# Fitting a minibinder to a DUF3710 strand edge and helix

A phenylalanine projects from a helix near the C-terminus of the target, a DUF3710 domain-containing protein from a Geodermatophilaceae bacterium. Together with nearby leucines, it forms a hydrophobic patch beside the edge of a β-strand.

Target sequence: MPFGRKRRLDRSARERGVAPDVEDRHHDDEREATTGPYDVDDVAEEGPERIDFGAMLIPKSAGNDLRVSLDAKGRVVSVSIHRDGSAMQIGAYAAPRDGSVWPDLRPELASSISSQGGAAVEGKGPFGSELHAQLAATPEAATSAGTAAKAARAASANRRPARFIGVDGPRWFLRAVLTGPAATDEAAAAPLLETLREVIVVRGSDPRPVREALTLKLPAELAEQFGQVADADPDKPPSAPTITI

Starting minibinder, 63 residues: QDKLERFAEVEEKKKNVRRDYYRLTILIGGRRYPVVIIVVMPLGSRRINKNARILIILRLLPQ

Here is the predicted structure of the unmutated complex.
Amino acid sequence: MPFGRKRRLDRSARERGVAPDVEDRHHDDEREATTGPYDVDDVAEEGPERIDFGAMLIPKSAGNDLRVSLDAKGRVVSVSIHRDGSAMQIGAYAAPRDGSVWPDLRPELASSISSQGGAAVEGKGPFGSELHAQLAATPEAATSAGTAAKAARAASANRRPARFIGVDGPRWFLRAVLTGPAATDEAAAAPLLETLREVIVVRGSDPRPVREALTLKLPAELAEQFGQVADADPDKPPSAPTITI
Amino acid sequence: QDKLERFAEVEEKKKNVRRDYYRLTILIGGRRYPVVIIVVMPLGSRRINKNARILIILRLLPQ
């Protein structure tokens, strides 16, 4: 039984491209610069129109609702995209110049989910490794249980699916959390993931602690309208607009 | 601080709060977008204060 036949088969397999082995956790941790989400310095001139939230430029995708949470001072706390009963919360964070965040954060997050009564397993998706989780119910959802033991059981019994996606970029880390149907149904996730693919991260040059959230801002047009709402006296009836002839 | 809490839904309906709704249209890049601004405050509040939470919903519609 000649082994030379096997050596020839090995060369043929190389020339035809060997069927890929399971890879490649190193490949999962690296993104190609030609596919998004993008660093602002890597974007081609062609692309969808985007809305400027400071550290994130979010594509204008028809059928999406953008939901922006603010604190009392008008600072942006979070941005979510809602579509067809699904949601995707997107956050941008500082990352090291010569490293990545997601490979280390992913097991920490899975551990945190488990410690709170949930469960998480790793999976692979279009952006690399991700977590597929069942989150325990929040304490507010469980408060009707009446005791700490009842609250803990209610939290475990009312788990919610969630899908965590991380993308490392130059000095930034982008995290997306899908909930609703998109957490478990790839057809429901697809349009949200297409939106995620087109997000641009604007890291800026300011030093920031690793994993600190990057500063988000309202678009100027929204900031103007919110300023008018914040200055309004809610006890006064709406006045007619002043018209100058 | 709690990064996991940052993906909790902000618009949870709680008792003992006042909700003020503002419905408007804005222009971004020459296109009109419907917007809802929701200001959530403790009952008895008259103006936005340190305890307020704000949610802005911008709807992306085909034109």

That phenylalanine is Phe226. The binder's fourth strand pairs with the target's Leu66, Val68 and Leu70, while its second and third strands lean against the helix. All structures and outcomes here are computed, with each predicted complex judged at its interface, and none is measured.

## Candidate 1

With p.Leu4Lys + p.Glu9His + p.Arg31Asn + p.Arg46Phe, predicted binding is about the same, so the starting design remains the current lead.

The binder shifts, and its N-terminal residue 4 leaves the target's Leu109 and Phe164 to hydrogen-bond with Gln228. His9 pairs with the backbone of target Ile243. Meanwhile, the binder gives up its salt bridges to Glu49 and Asp235, though Asn31 still hydrogen-bonds to the former. Gains and losses may simply cancel.

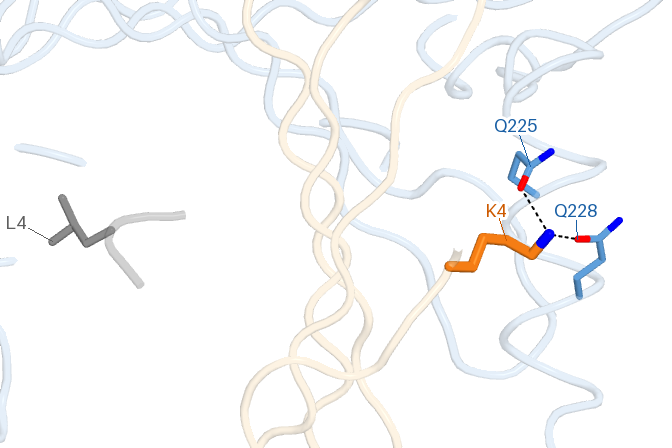
p.Leu4Lys near target Gln225 and Gln228, with the old binder laid onto the new pose, the old side chain gray, the new one orange and target residues blue. Only one of the repeated predictions is pictured each time, with dashes for its possible hydrogen bonds; the discussion ignores those that don't recur across predictions.

## Candidate 2

p.Asn16Gly is expected to enhance affinity, and this candidate becomes the current lead.

Neither residue makes a steady target contact from this second-strand position. The pose changes, however: binder Leu4 now rests on the target's Gln228 and Val229, and binder Glu5 hydrogen-bonds to Ser239. Glycine permits backbone angles that other residues resist, so it may let the N-terminal segment settle differently.

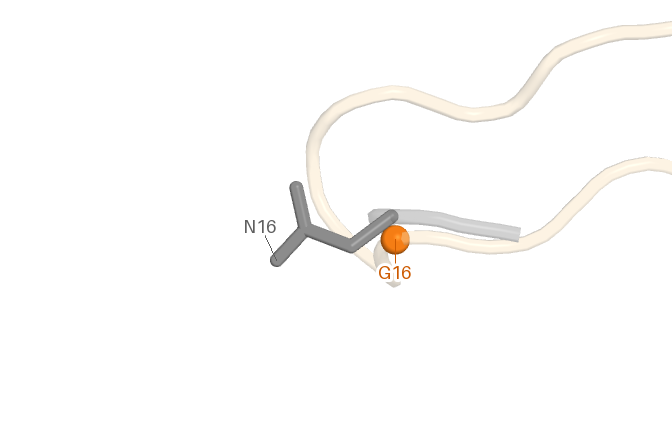
p.Asn16Gly, with no target residue close enough to be drawn.

## Candidate 3

p.Leu55Ile + p.Ile57Tyr + p.Leu58Met leaves predicted affinity essentially unchanged, and the substitutions are not kept.

All three lie in the binder's fourth strand. Residues 55 and 57 still lean on target Arg67, with Tyr57 adding a hydrogen bond to it but leaving Asp65. Met58 keeps the leucine's packing and backbone pairing with target Leu66. The strand seems to accept side chains that do much the same job.

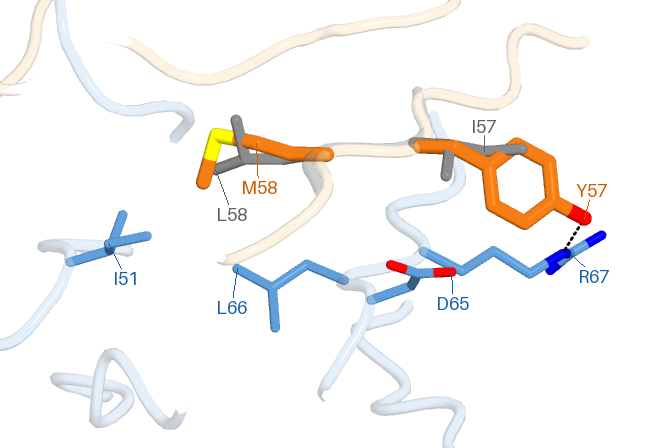
p.Leu58Met and p.Ile57Tyr beside target Ile51, Asp65, Leu66 and Arg67.

## Candidate 4

The modelled interaction gets far weaker with p.Leu60Glu, which is discarded.

Binder Leu60 ends the fourth strand, nestling against the target's Lys60, Ser61, Asn64 and Leu66 while its backbone bonds to Gly63 and Asn64. The glutamate variant cannot be placed on the target with confidence. A nearby lysine might seem to invite an acid, but partly burying a carboxylate probably costs more than that attraction repays.

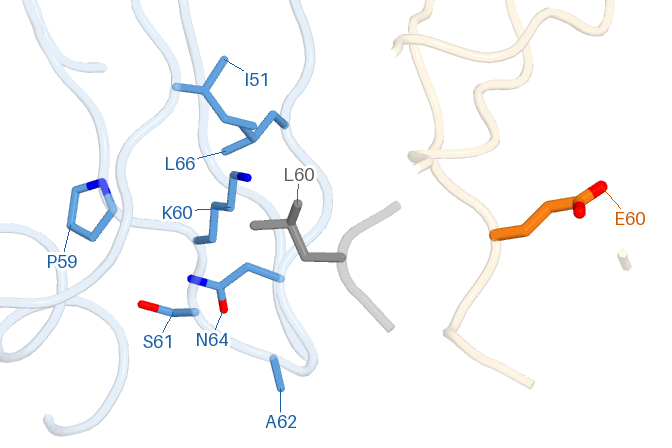
p.Leu60Glu laid onto the earlier design's pose, among target residues including Lys60, Ser61, Asn64 and Leu66.

## Candidate 5

p.Leu4Asn + p.Leu27Ile + p.Arg46Pro + p.Leu55Val is expected to reduce affinity sharply. The current lead stands.

Binder Asn4 abandons the target's Gln228 and Val229, and Pro46 cannot replace the salt bridge to Asp235. As the pose moves, binder Glu5 and Arg6 lose hydrogen bonds to the target's C-terminal tail. Ile27 still only grazes Glu221 and Val55 still meets Arg67, so suspicion falls on positions 4 and 46, although neither is isolated.

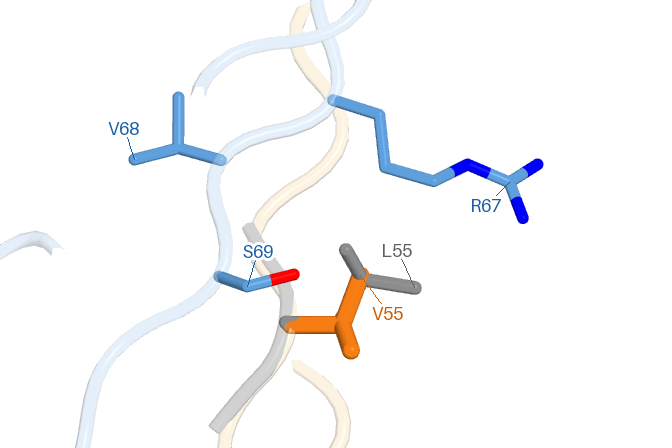
p.Leu55Val opposite target Arg67, Val68 and Ser69.

## Candidate 6

Predicted binding holds steady with p.Ala8Val + p.Ala52Ser + p.Ile56Val, and the current lead is retained.

Binder Val8 reaches target Ile243, while Ser52, like the alanine, only brushes Asp71 and Ala72. In the fourth strand, the shorter Val56 loses target Leu218 but keeps Leu70, Leu222 and the backbone pairing with Val68. These look like small trades.

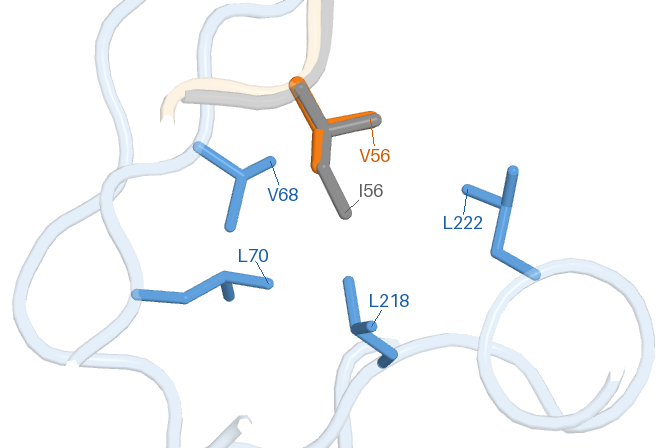
p.Ile56Val among target Val68, Leu70, Leu218 and Leu222.

## Candidate 7

For p.Leu4Tyr + p.Glu5Phe + p.Glu11Lys + p.Asn49Gly, predicted affinity is lower, and the set is dropped.

Binder Tyr4 exchanges packing on the target's Gln228 and Val229 for a hydrogen bond to Gln225. Phe5 loses the bond to Ser239, and Lys11 no longer pairs with Ile243 and Ile245. Gly49 remains peripheral. Neighbouring first-strand residues also let go of the target's tail, and this unzipping plausibly explains the decline.

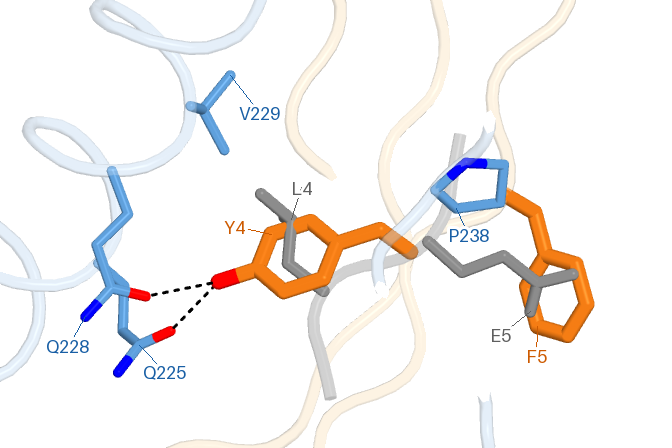
p.Leu4Tyr and p.Glu5Phe near target Gln225, Gln228, Val229 and Pro238, with the old binder laid onto the new pose.

## Candidate 8

p.Tyr22Arg + p.Tyr33Phe + p.Ile37Ala + p.Arg46Tyr is expected to hurt badly and is not carried forward.

Binder Tyr22 and Ile37 both cover target Val229 in the current lead. In the shifted pose, Arg22 turns to Gln225, Phe226 and Ile243, Ala37 has no steady partner, and Leu4 leaves Val229 too. Phe33 still touches target Lys60 but cannot hydrogen-bond to it, and Tyr46 forfeits the Asp235 salt bridge. Uncovering the valine is a likely contributor, but the four substitutions cannot be separated.

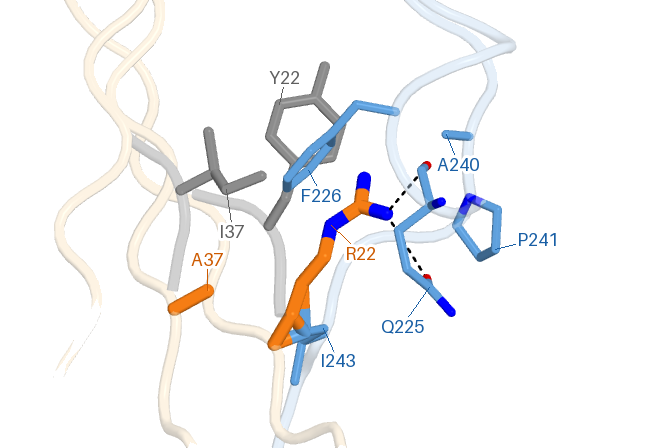
p.Tyr22Arg and p.Ile37Ala near target Gln225, Phe226 and Ile243, with the old binder laid onto the new pose.

## Candidate 9

On its own, p.Ile56Val makes no appreciable difference to predicted binding, so isoleucine stays.

As in candidate 6, the valine loses target Leu218 and holds Leu70 and Leu222, while binder Ile48 gains Ala72. The extra methyl group of isoleucine appears dispensable, perhaps because both β-branched residues suit a strand.

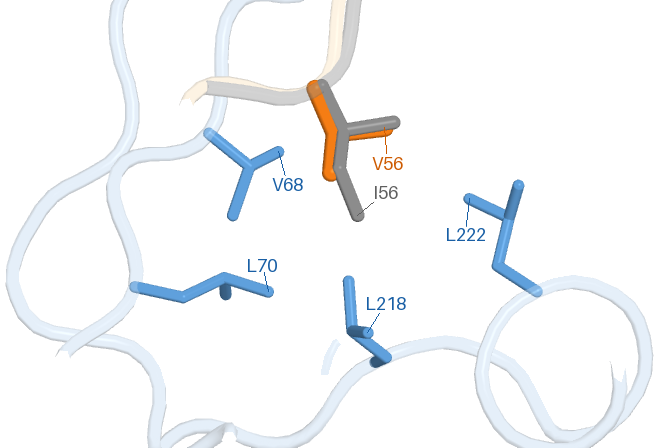
p.Ile56Val alone, with target Val68, Leu70, Leu218 and Leu222.

## Candidate 10

The modelled interaction gets stronger with p.Glu11Asp + p.Glu12Asp + p.Ile26Gln, making this the current lead.

Binder Asp11 preserves the backbone pairing with target Ile243 and Ile245, while Asp12 largely withdraws from Ile245. On the second strand, residue 26 leaves target Leu222 to lie against Glu221 and hydrogen-bond with Gln225. An amide suits this polar flank of the helix and is an appealing explanation, though it is never tested without the aspartates.

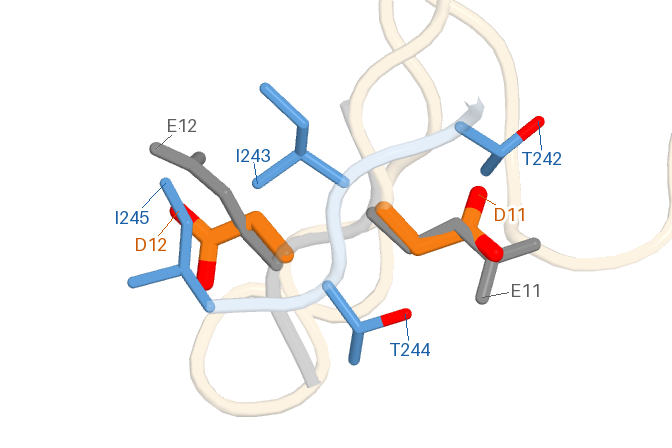
p.Glu11Asp and p.Glu12Asp alongside target Thr242, Ile243, Thr244 and Ile245.

## Candidate 11

Predicted binding is much weaker with p.Tyr33Gly, so the tyrosine is kept.

From the binder's third strand, Tyr33 lies against target Lys60 and hydrogen-bonds to it. Glycine does neither. The binder's Arg31 also loses its salt bridge to Glu49, and Gln26 loses Glu221 and Gln225. The ring probably braces this part of the interface, and glycine may loosen the sheet as well.

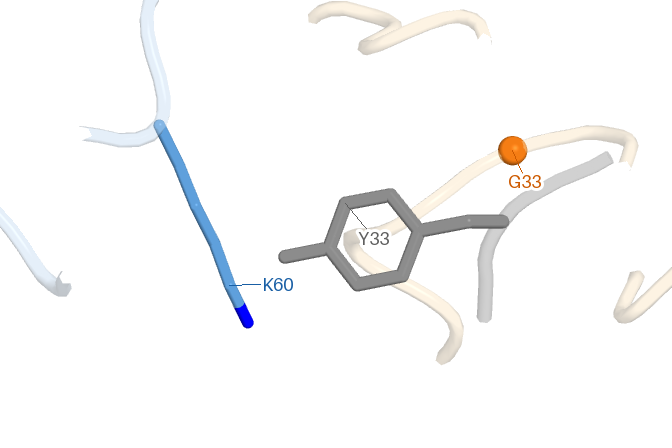
p.Tyr33Gly next to target Lys60.

## Candidate 12

p.Gln1Asn + p.Asp2Gly + p.Leu24Val + p.Pro34Leu is expected to help, and the result takes over as the current lead.

Only binder residue 24 touches the target steadily, meeting Gln225 before and after. Elsewhere, binder Ile28 gains target Ile51, and Gly29 and Arg31 engage Lys60. Replacing a third-strand proline restores a backbone NH and might regularize the sheet, but that is conjecture. Binder Tyr33 loses its hydrogen bond to Lys60 here, suggesting that its ring matters more than that bond.

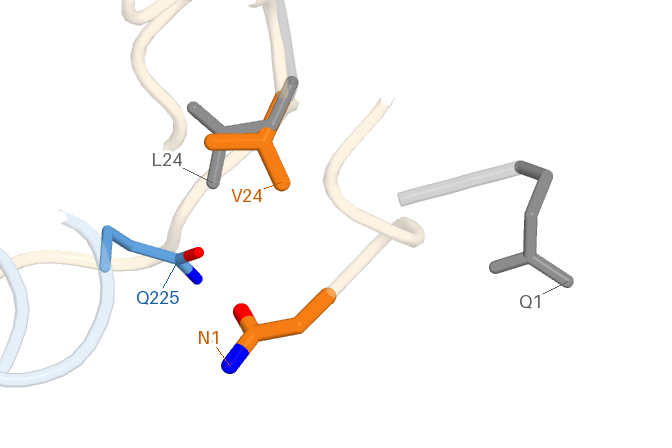
p.Leu24Val and p.Gln1Asn, with target Gln225.

## Candidate 13

The reversion p.Val24Leu leaves predicted affinity about level, and Val24 remains in the current lead.

Either side chain rests on target Gln225. The previous gain therefore probably comes from binder positions 1, 2 or 34, none of which contacts the target steadily.

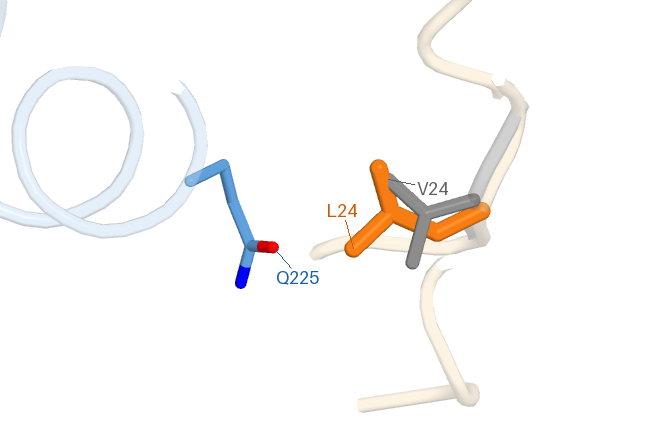
p.Val24Leu against target Gln225.

## Candidate 14

p.Leu4Phe + p.Val39Tyr + p.Ile54Leu + p.Leu58Tyr is expected to reduce affinity substantially and is set aside.

Binder Tyr58 retains the target's Leu66 and Leu222 and also presses on Phe53, Val68 and Pro219. Leu54 loses target Phe226, Phe4 moves toward it, and Tyr39 reaches Pro241. The pose shifts, pulling binder Tyr22 and Val24 off the helix. The added bulk may pry the surfaces apart, though no single substitution can be blamed.

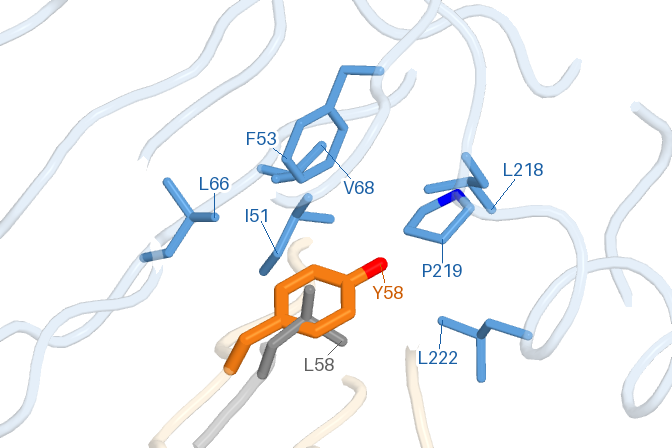
p.Leu58Tyr among target residues including Phe53, Leu66, Val68, Pro219 and Leu222.

## Candidate 15

With p.Leu4Phe + p.Arg6Lys + p.Phe7Lys + p.Ala8Glu, the modelled interaction gets weaker. The current lead is unchanged.

Binder Phe4 keeps target Val229 but trades Gln228 for Gln225. Lys6 stays paired with Ser239 and moves its other hydrogen bond from the backbone of Lys236 to that of Pro234. Positions 7 and 8 still only skim the tail. Binder Val24, Ile37 and Ile48 lose helix contacts, perhaps disturbed by the larger residue 4.

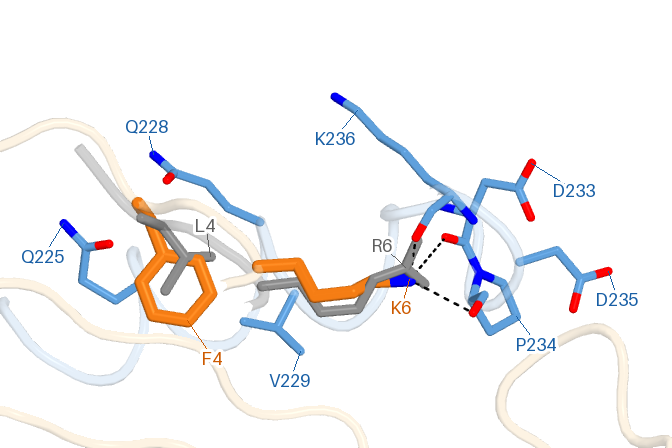
p.Arg6Lys and p.Leu4Phe near target Gln225, Gln228, Val229 and the Asp233 to Lys236 loop.

## Candidate 16

Predicted affinity is far lower for p.Arg6Phe + p.Val10Gln + p.Ile56Trp, and none of these is adopted.

Binder Phe6 loses the arginine's hydrogen bonds to the target's tail, while position 10 has no steady contact either way. Trp56 keeps the isoleucine's partners and extends to target Leu222, Gln225 and Phe226, but binder Val35 loses Leu222. Crowding by the indole, release of the tail, or both could be responsible.

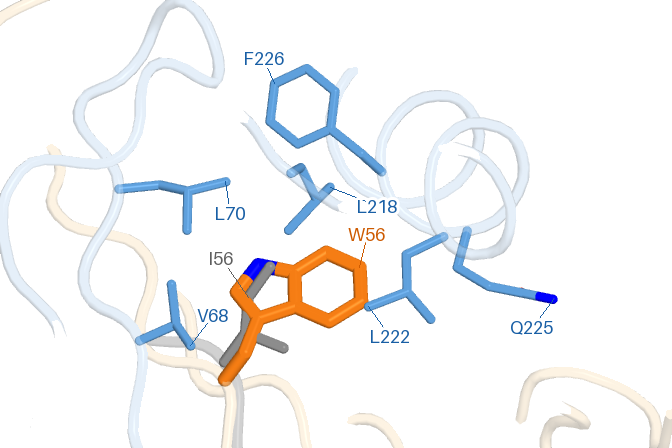
p.Ile56Trp among target Val68, Leu70, Leu218, Leu222, Gln225 and Phe226.

## The final design

Candidate 12 is the best overall, combining its substitutions with those of candidates 2 and 10. Its interface is confidently modelled, and its predicted binding is far stronger than that of the starting design.

Final sequence: NGKLERFAEVDDKKKGVRRDYYRVTQLIGGRRYLVVIIVVMPLGSRRINKNARILIILRLLPQ

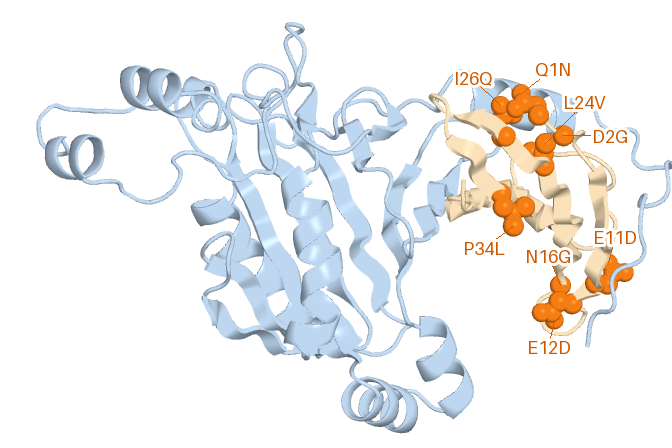
The final complex, with the target pale blue, the binder pale orange and side chains that differ from the start as orange spheres.

## What this target wants

The predictions favor a binder strand paired with target Leu66, Val68 and Leu70, carrying moderate-sized aliphatic side chains at positions 54, 56, 58 and 60. Valine is tolerated at 56, and methionine appears acceptable at 58. Aromatics at either position occur only in candidates with much weaker predicted binding.

Along the helix, the models favor binder Leu4, Tyr22 and Ile37 over Val229, Ile48 and Ile54 on Phe226, and probably a polar Gln26 beside Gln225. At the margins, binder Tyr33 rests on target Lys60, Arg31 and Arg46 form salt bridges to Glu49 and Asp235, and Glu5 and Arg6 hold the tail. Away from the interface, glycine at binder position 16 is expected to help.

The clearest things to avoid, each supported by a single substitution, are glutamate at binder position 60 and glycine at 33.